# A seminar walk through a nanobody on an EthD-domain surface

The surface in question is mostly helical, with neighboring strands and loops completing the patch. It mixes greasy side chains with charged ones of both signs, so a binder there can use both nonpolar packing and charge pairing. The target is an EthD domain-containing protein from a candidate division KSB1 bacterium, and the binder is a nanobody. Structures and outcomes alike were computed, not measured: a model predicted each interface and judged how binding might change.

Target sequence: MTQQTVASSIQPLHHLYIIRNPGAVARFLENHSAILSSTLIEARRKIESHFGSQSPVILEVMRDPELHDFATLFVYGKTSLSPDEAGKRLRQFDREWFLKQSHAVLELLNFDVEYE

Starting nanobody sequence: QVQLQESGGGLVQAGGSLRLSCAASGTSESEYFMGWYRQAPGKEREFVAAIDDDGDTDYADSVKGRFTISRDNAKNTVYLQMNSLKPEDTAVYYCAVVIFGSNGFRRSIYWGQGTQVTVSS

Predicted complex (target, then binder):
Amino acid sequence: MTQQTVASSIQPLHHLYIIRNPGAVARFLENHSAILSSTLIEARRKIESHFGSQSPVILEVMRDPELHDFATLFVYGKTSLSPDEAGKRLRQFDREWFLKQSHAVLELLNFDVEYE
Amino acid sequence: QVQLQESGGGLVQAGGSLRLSCAASGTSESEYFMGWYRQAPGKEREFVAAIDDDGDTDYADSVKGRFTISRDNAKNTVYLQMNSLKPEDTAVYYCAVVIFGSNGFRRSIYWGQGTQVTVSS
Repeated sequence: MTQQTVASSIQPLHHLYIIRNPGAVARFLENHSAILSSTLIEARRKIESHFGSQSPVILEVMRDPELHDFATLFVYGKTSLSPDEAGKRLRQFDREWFLKQSHAVLELLNFDVEYE
Repeated sequence: QVQLQESGGGLVQAGGSLRLSCAASGTSESEYFMGWYRQAPGKEREFVAAIDDDGDTDYADSVKGRFTISRDNAKNTVYLQMNSLKPEDTAVYYCAVVIFGSNGFRRSIYWGQGTQVTVSS
């Protein structure tokens, strides 16, 4: 029986997200447990609830250019909505779900949109 | 730089009330949430209440009907009115400000230092 690898920690996510630089994402999740993986499964449903089911959603590890060791896993919803409407939906998503997550999740995940 | 100054914590009897305040300074962003979280000893920090810049609010189920969040935009201050306090509300209460990105800038969460609330039975 093969020891579960970094790649297998992201296998459920490939059905839900476009994963940019999967090695970096897998390493990030390795350090922050399966709790973040289950959170990302739930987040996909909440993104659909607020932005619609057809929008592609992207995972990407981002590092702060001024804080070299600070990294965050970003979740981007691609959207054709106007900036005003996308902003309203992102704020509703934050209020109704994201801001209620654990402190660890709030420090390690972030959510935004990308415009088509 | 965003700075948060919390006040209003203390010791109170069960059934009593407290009002927490948090003044934010150093923010130039026009769209953000302000909120309260709490951390009991040995527990994870948990969400209590949030209010956005349009005045829309949300609450944890455990505090609905007892706590009221409000904000004074002129003073850049968020308040938490806590009524009908229970021993289970005993925690360090943290103010948080969520500033939304404006350029592709990342959304950021800033935390206060915390203020202790102790509810005696």

Binder residues are counted straight along the chain, not by an antibody scheme. In the starting model, the nanobody's Phe33 packed on target Arg91, Asp94, Arg95 and Leu99, while its Asp52 paired with target Arg95. At the other end, binder Arg107 paired with target Asp94 and reached Asn110 and Phe111. This was the first template.

## 1. D58A and V98F

The first mutant carried D58A and V98F, and its modelled interface improved on the template. Binder Asp58 had packed on target Arg95 and Lys100 and formed a salt bridge with Lys100; Ala58 kept only the packing on Arg95. Residue 98, in CDR3, touched target Leu99 before and after. Phenylalanine's larger nonpolar surface may have suited that leucine better than valine's, though the pair was not separated. Both replacements entered the template.

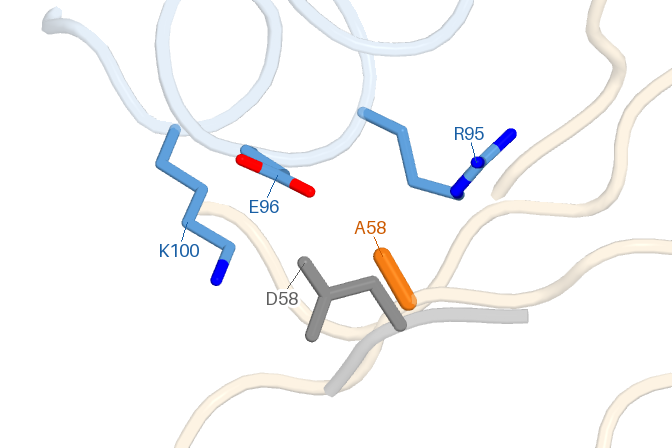
Close-up of D58A, with the old side chain in gray, the new one in orange, and target residues Arg95, Glu96 and Lys100 in blue. Dashes in these pictures mark polar contacts in a single prediction; the discussion ignores those that don't recur across predictions.

## 2. D56I, F105K and R107Y

With D56I, F105K and R107Y together, predicted affinity was higher again. Binder Asp56 had a salt bridge with target Arg95; Ile56 only packed there. Lys105 packed on target Phe74 and Asn110, where Phe105 had made slight contact. Arg107 gave up its salt bridge with Asp94 and its hydrogen bonds to Asn110 and Phe111, while Tyr107 packed on target Phe98. Elsewhere, binder Asp52 gained a salt bridge with Arg91. The contacts do not fully explain why losing so many polar links was favorable. All three replacements became part of the template.

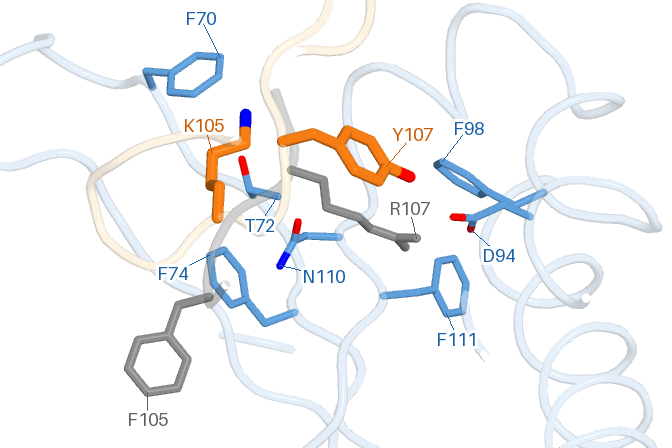
Close-up of R107Y and F105K near target residues Phe70, Thr72, Phe74, Asp94, Phe98, Asn110 and Phe111.

## 3. S102P and G104P

S102P and G104P left the modelled interface about level with the template. Residue 102 had no steady target contact in either form. Pro104 packed on target Met62 and Phe74, where Gly104 had only grazed Phe74 and Asn110. Meanwhile, binder Asn103 lost its hydrogen bond to target Asp64. That loss may have offset the new nonpolar contact. The template stayed unchanged.

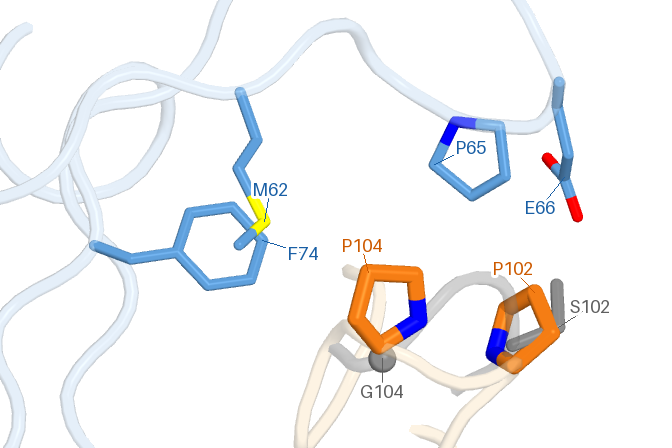
Close-up of G104P and S102P near target residues Met62, Pro65, Glu66 and Phe74.

## 4. D52N and D53G

For the mutant with D52N and D53G, the modelled interface deteriorated. In the template, binder Asp52 formed salt bridges with target Arg91 and Arg95, and Asp53 formed another with Arg91. Asn52 made only slight contact with Arg91, and Gly53 made none that lasted. Removing two negative charges beside two arginines probably hurt, but the mutant could not divide the blame. Neither replacement was kept.

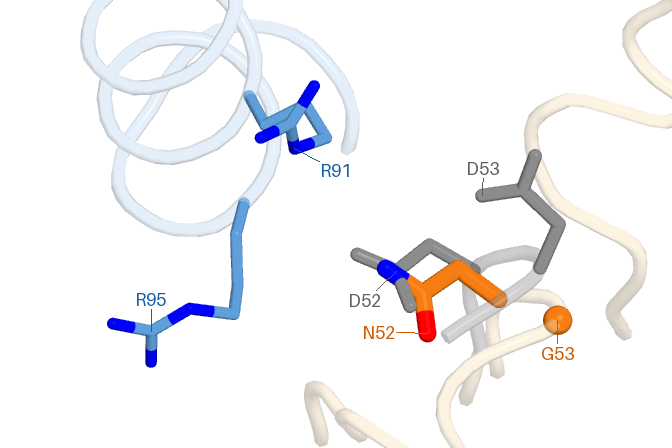
Close-up of D52N and D53G near target residues Arg91 and Arg95.

## 5. D52R, R106T and I109R

D52R, R106T and I109R came together, and predicted affinity was far lower. The template's Asp52 paired with target Arg91 and Arg95; its Arg106 paired with Asp94 and hydrogen-bonded to Asn110 and Phe111; its Ile109 packed on Leu106. The model could not place this mutant reliably, so its new contacts could not be read. Putting a positive charge at 52, facing two arginines, was plausibly part of the trouble. The template was retained.

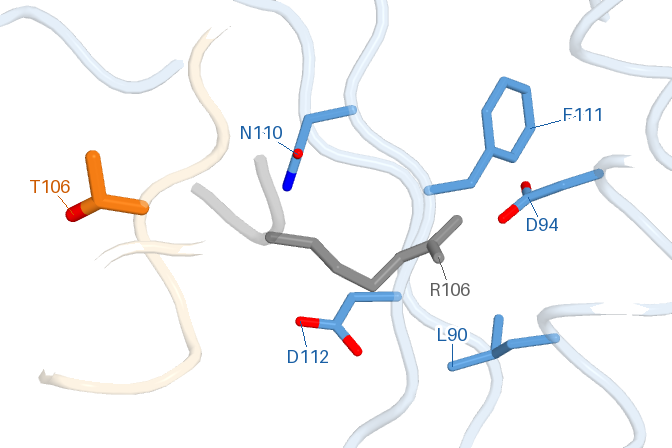
Close-up of R106T, with the variant laid onto the earlier design's pose, near target residues Leu90, Asp94, Asn110, Phe111 and Asp112.

## 6. I56S and R106M

I56S and R106M gave a mutant whose modelled interface was worse than the template's. Ser56 still packed on target Arg95, as Ile56 had. Met106 packed on Asp64 and Phe74, but Arg106's salt bridge with Asp94 and its hydrogen bonds to Asn110 and Phe111 were gone. An uncharged methionine could not replace that pairing, a likely contributor to the decline. Both replacements were set aside.

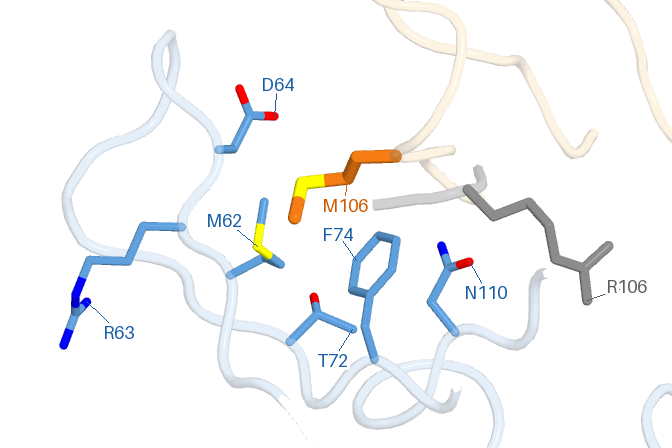
Close-up of R106M, with the old binder laid onto the new pose, near target residues Met62, Arg63, Asp64, Thr72, Phe74 and Asn110.

## 7. Y32L, I56D and R106M

Next came Y32L, I56D and R106M, and predicted affinity was again lower. Leu32 kept Tyr32's packing on target Arg91 but lost its hydrogen bond to Asp94. Asp56 added a salt bridge with Arg95 to the existing packing. Met106 made only slight contact with Asn110, without Arg106's link to Asp94. The extra charge pair at 56 evidently did not make up for the combined losses. The template did not move.

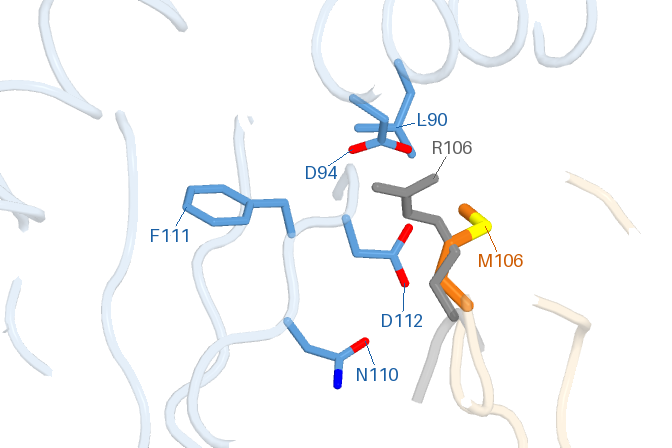
Close-up of R106M near target residues Leu90, Asp94, Asn110, Phe111 and Asp112.

## 8. D53E and Y59R

D53E and Y59R made a mutant on a par with the template in predicted affinity. Glu53 preserved Asp53's salt bridge with target Arg91, as expected from its matching charge. Both Tyr59 and Arg59 only brushed Lys100. Binder Asp52 lost its bridge to Arg91, and Asn103 its hydrogen bond to Asp64, yet the overall prediction hardly changed. Neither replacement was carried forward.

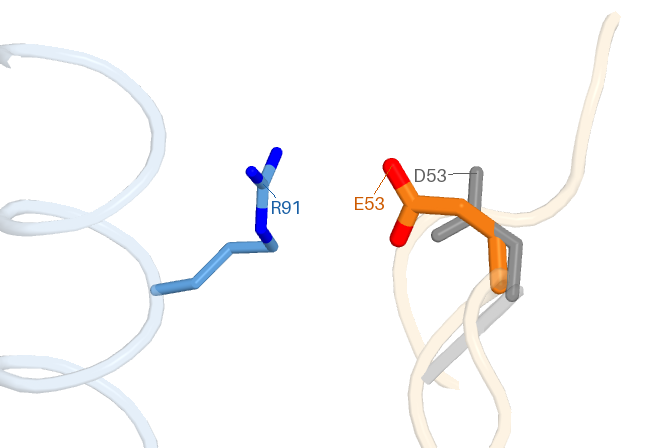
Close-up of D53E near target residue Arg91.

## 9. D52Y, F98L and N103K

The modelled interface deteriorated greatly with D52Y, F98L and N103K. Tyr52 packed on target Arg95 and Leu99 but could not supply Asp52's charge pairing with Arg91 and Arg95. Leu98 touched Leu99 more weakly than Phe98 had. Lys103 lost Asn103's packing and hydrogen bond at Asp64. The missing acid at 52 was a probable cause, but three replacements were entangled. The template remained as before.

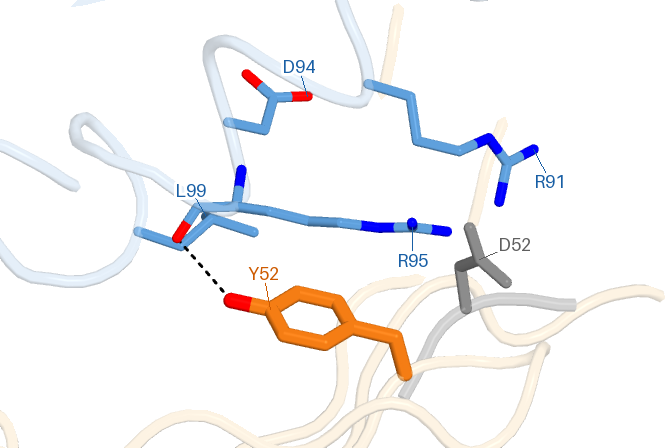
Close-up of D52Y near target residues Arg91, Asp94, Arg95 and Leu99.

## 10. D52T and T57L

In the mutant combining D52T and T57L, predicted affinity was lower. Thr52 only skimmed target Arg95, whereas Asp52 had paired with both Arg91 and Arg95. Residue 57 stayed a marginal neighbor of Arg95 as threonine or leucine. Threonine is polar but uncharged, so the lost ionic pairing probably mattered. Asp52 and Thr57 stayed in the template.

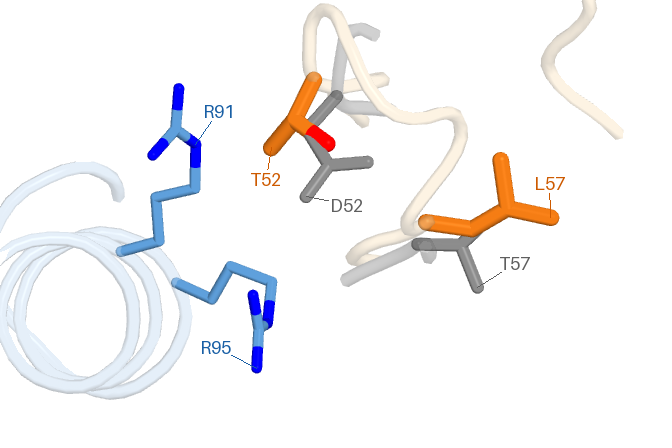
Close-up of D52T and T57L near target residues Arg91 and Arg95.

## 11. Y32H and F98M

Y32H and F98M together weakened the modelled interface. Tyr32 had packed on target Arg91 and hydrogen-bonded to Asp94; His32 retained only a faint contact with Arg91. Met98 packed on target Phe98 and Leu99, so nonpolar contact persisted there. Binder Arg106 also lost packing on Leu90 and Asp112. The weaker contact at 32 may have contributed, but the pair gave no clean assignment. The template was kept.

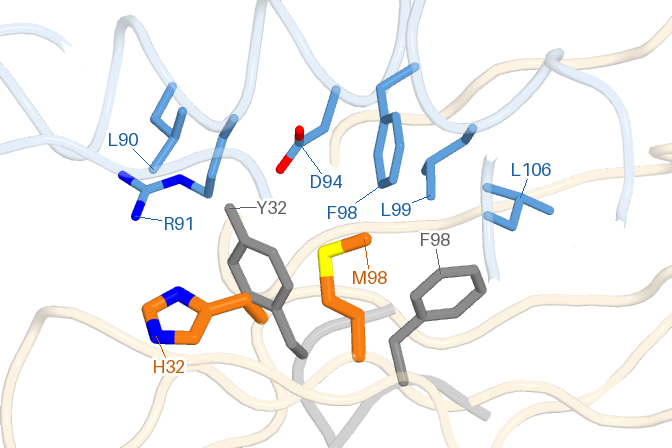
Close-up of F98M and Y32H near target residues Leu90, Arg91, Asp94, Phe98, Leu99 and Leu106.

## 12. F33Y and D53R

F33Y and D53R produced no clear change in predicted affinity. Tyr33 kept packing on target Asp94 and Leu99 and added a hydrogen bond to Asp94, but lost Phe33's packing on Arg95. Arg53 lost Asp53's salt bridge with Arg91, and binder Asp52 lost its own bridge there. Tyrosine's added polar contact may have balanced some of this. The template went on unaltered.

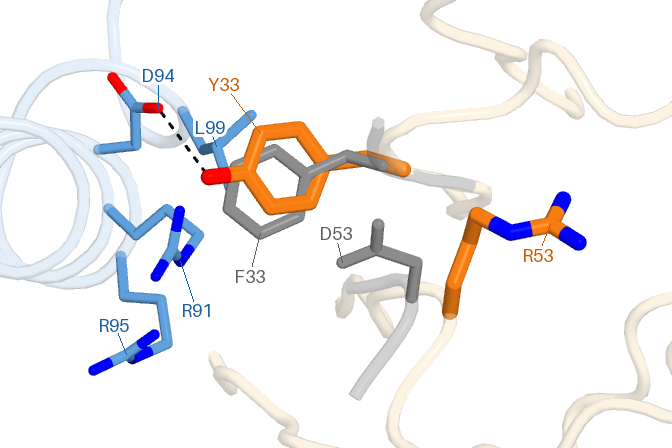
Close-up of F33Y and D53R near target residues Arg91, Asp94, Arg95 and Leu99.

## 13. Y32R and A50R

With Y32R and A50R, predicted affinity was far lower, and the whole binder shifted on the target. Arg32 lost Tyr32's contacts with Arg91 and Asp94. Arg50 packed on target Arg95 and hydrogen-bonded to its backbone, whereas Ala50 had only grazed Leu99. The much larger side chain at 50 may have forced the shift. Neither replacement entered the template.

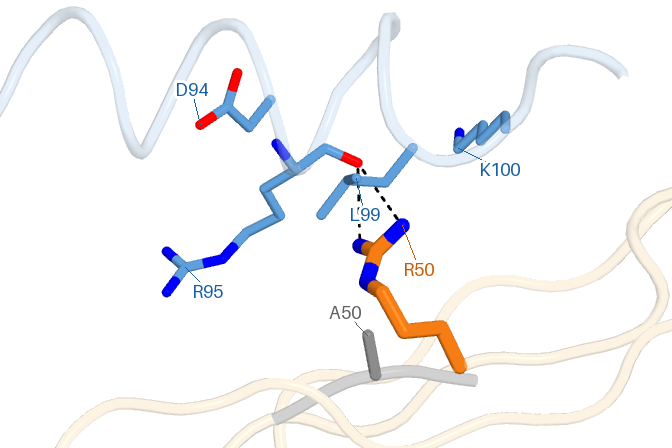
Close-up of A50R near target residues Asp94, Arg95, Leu99 and Lys100.

## 14. K105W and Y107I

K105W and Y107I formed a mutant with a poorer modelled interface. Trp105 touched target Phe74, Asn110, Asp112 and Val113 only lightly, while Lys105 had packed on Phe74 and Asn110. Ile107 exchanged Tyr107's packing on Phe98 for a backbone hydrogen bond to Asn110. Nearby, the unchanged Arg106 lost its salt bridge with Asp94, and that lost charge pair may explain part of the decline. The template held.

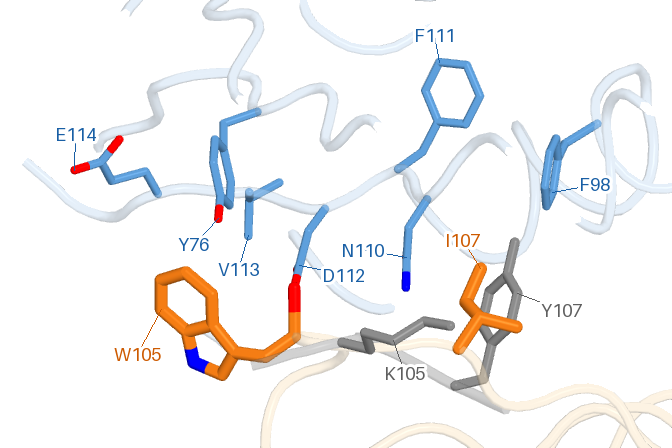
Close-up of K105W and Y107I, with the old binder laid onto the new pose, near target residues Tyr76, Phe98, Asn110, Phe111, Asp112, Val113 and Glu114.

## 15. F33Q, A50Y and Y107H

F33Q, A50Y and Y107H gave a mutant with far lower predicted affinity, and its pose moved. Gln33 lost Phe33's packing on target Asp94, Arg95 and Leu99. Tyr50 packed on Arg95 and Leu99. His107 kept packing on Phe98 and added hydrogen bonds to Leu106 and Asn110, which did not rescue the prediction. Bulk at 50 was again a plausible culprit, alongside the lost nonpolar contact at 33. The template was left alone.

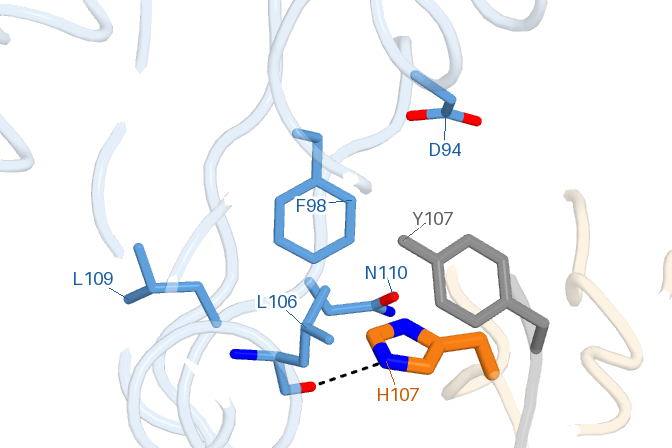
Close-up of Y107H near target residues Asp94, Phe98, Leu106, Leu109 and Asn110.

## 16. D52A and I56D

Under D52A and I56D, the modelled interface deteriorated. Ala52 only brushed target Arg91 in place of Asp52's salt bridges with Arg91 and Arg95. Asp56 packed on Arg95, as Ile56 had, and paired with it as well. A negative charge at 56 apparently did not substitute for one at 52. The template kept Asp52 and Ile56.

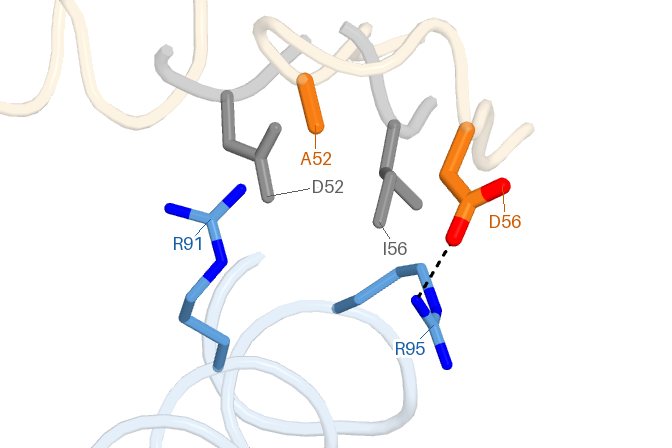
Close-up of D52A and I56D near target residues Arg91 and Arg95.

## 17. Y32I and G104P

Y32I and G104P raised predicted affinity above the template's. Ile32 kept packing on target Arg91 but lost Tyr32's hydrogen bond to Asp94, which binder Tyr107 now formed. Pro104 packed on Met62, Arg63, Asp64 and Phe70, with backbone hydrogen bonds to Thr72 and Asn110; Gly104 had only skimmed Phe74 and Asn110. Proline's larger nonpolar surface may have helped, though the earlier mutant with G104P had shown no gain. Both replacements joined the template.

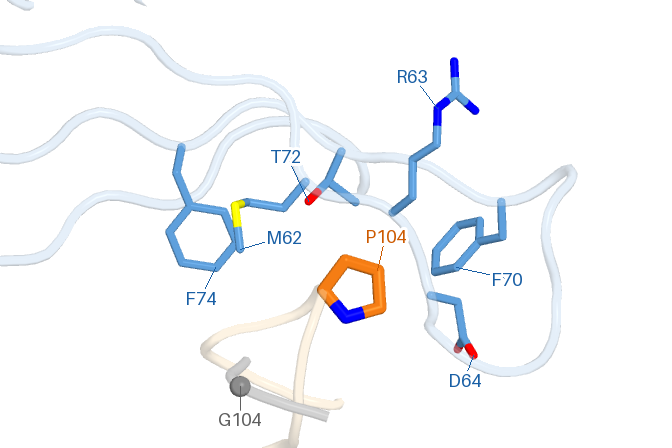
Close-up of G104P, with the old binder laid onto the new pose, near target residues Met62, Arg63, Asp64, Phe70, Thr72 and Phe74.

## 18. Y59W, P104R and R106N

Y59W, P104R and R106N brought predicted affinity down. Trp59 gained a backbone hydrogen bond to target Lys100. Arg104 packed on Leu90 and paired with Asp94, but Pro104's contacts with Met62, Arg63, Asp64, Phe70, Thr72 and Asn110 disappeared. Asn106 held no steady contact, unlike Arg106, which had paired with Asp94. Arg104 thus took over one charge pair, probably too little to cover the other losses. The template survived intact.

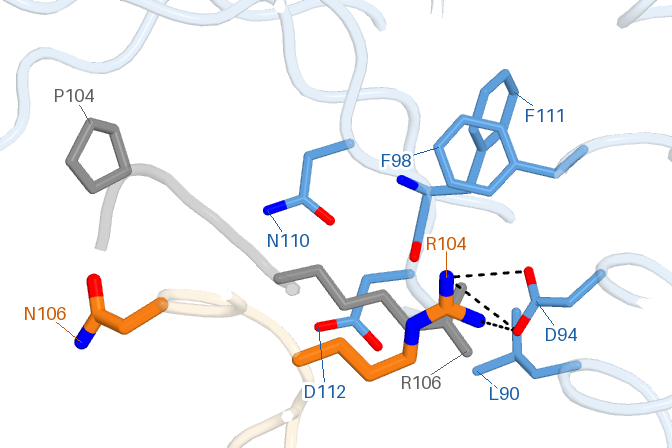
Close-up of P104R and R106N, with the old binder laid onto the new pose, near target residues Leu90, Asp94, Phe98, Asn110, Phe111 and Asp112.

## What this target wants from a binder

The overall best design was the mutant with Y32I and G104P, built on the earlier accepted replacements. Its predicted affinity was far higher than the starting nanobody's.

Final nanobody sequence: QVQLQESGGGLVQAGGSLRLSCAASGTSESEIFMGWYRQAPGKEREFVAAIDDDGITAYADSVKGRFTISRDNAKNTVYLQMNSLKPEDTAVYYCAVFIFGSNPKRYSIYWGQGTQVTVSS

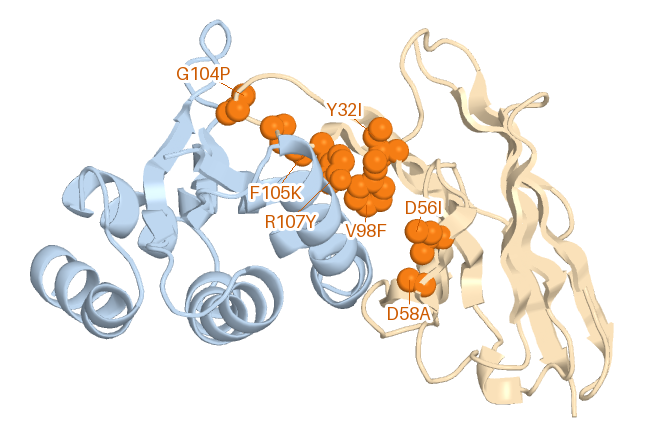
The whole final complex, with the target in pale blue, the binder in pale orange, and side chains that differ from the start as orange spheres.

The predictions favored an acid at binder position 52, facing target Arg91 and Arg95. Asparagine, arginine, tyrosine, threonine and alanine all accompanied losses, though always with other replacements. Position 53 looked more forgiving: glutamate and even arginine appeared in mutants level with the template.

They also favored arginine at 106, which met target Asp94, Asn110 and Phe111. Threonine, methionine and asparagine all came with declines, never in isolation.

Nonpolar side chains suited the patch around target Leu99 and Leu106. Phe98 and Ile109 served there in the final model, as did Phe33, where tyrosine was tolerated in one pair. Glutamine at 33 and arginine at 109 appeared only in much poorer mutants. Position 50 seemed to need a small residue, since arginine and tyrosine both coincided with shifted poses.

More tentatively, the predictions supported isoleucine at 56, tyrosine at 107 and lysine at 105, which paired with target Glu107 in the final model. Proline at 104 did well beside Ile32 but made no difference beside Pro102. Alanine at 58 was acceptable despite losing a salt bridge, so not every charge pair was worth keeping. The pattern to avoid was trading the acid at 52 or the arginine at 106 for an uncharged side chain, or adding bulk at 50.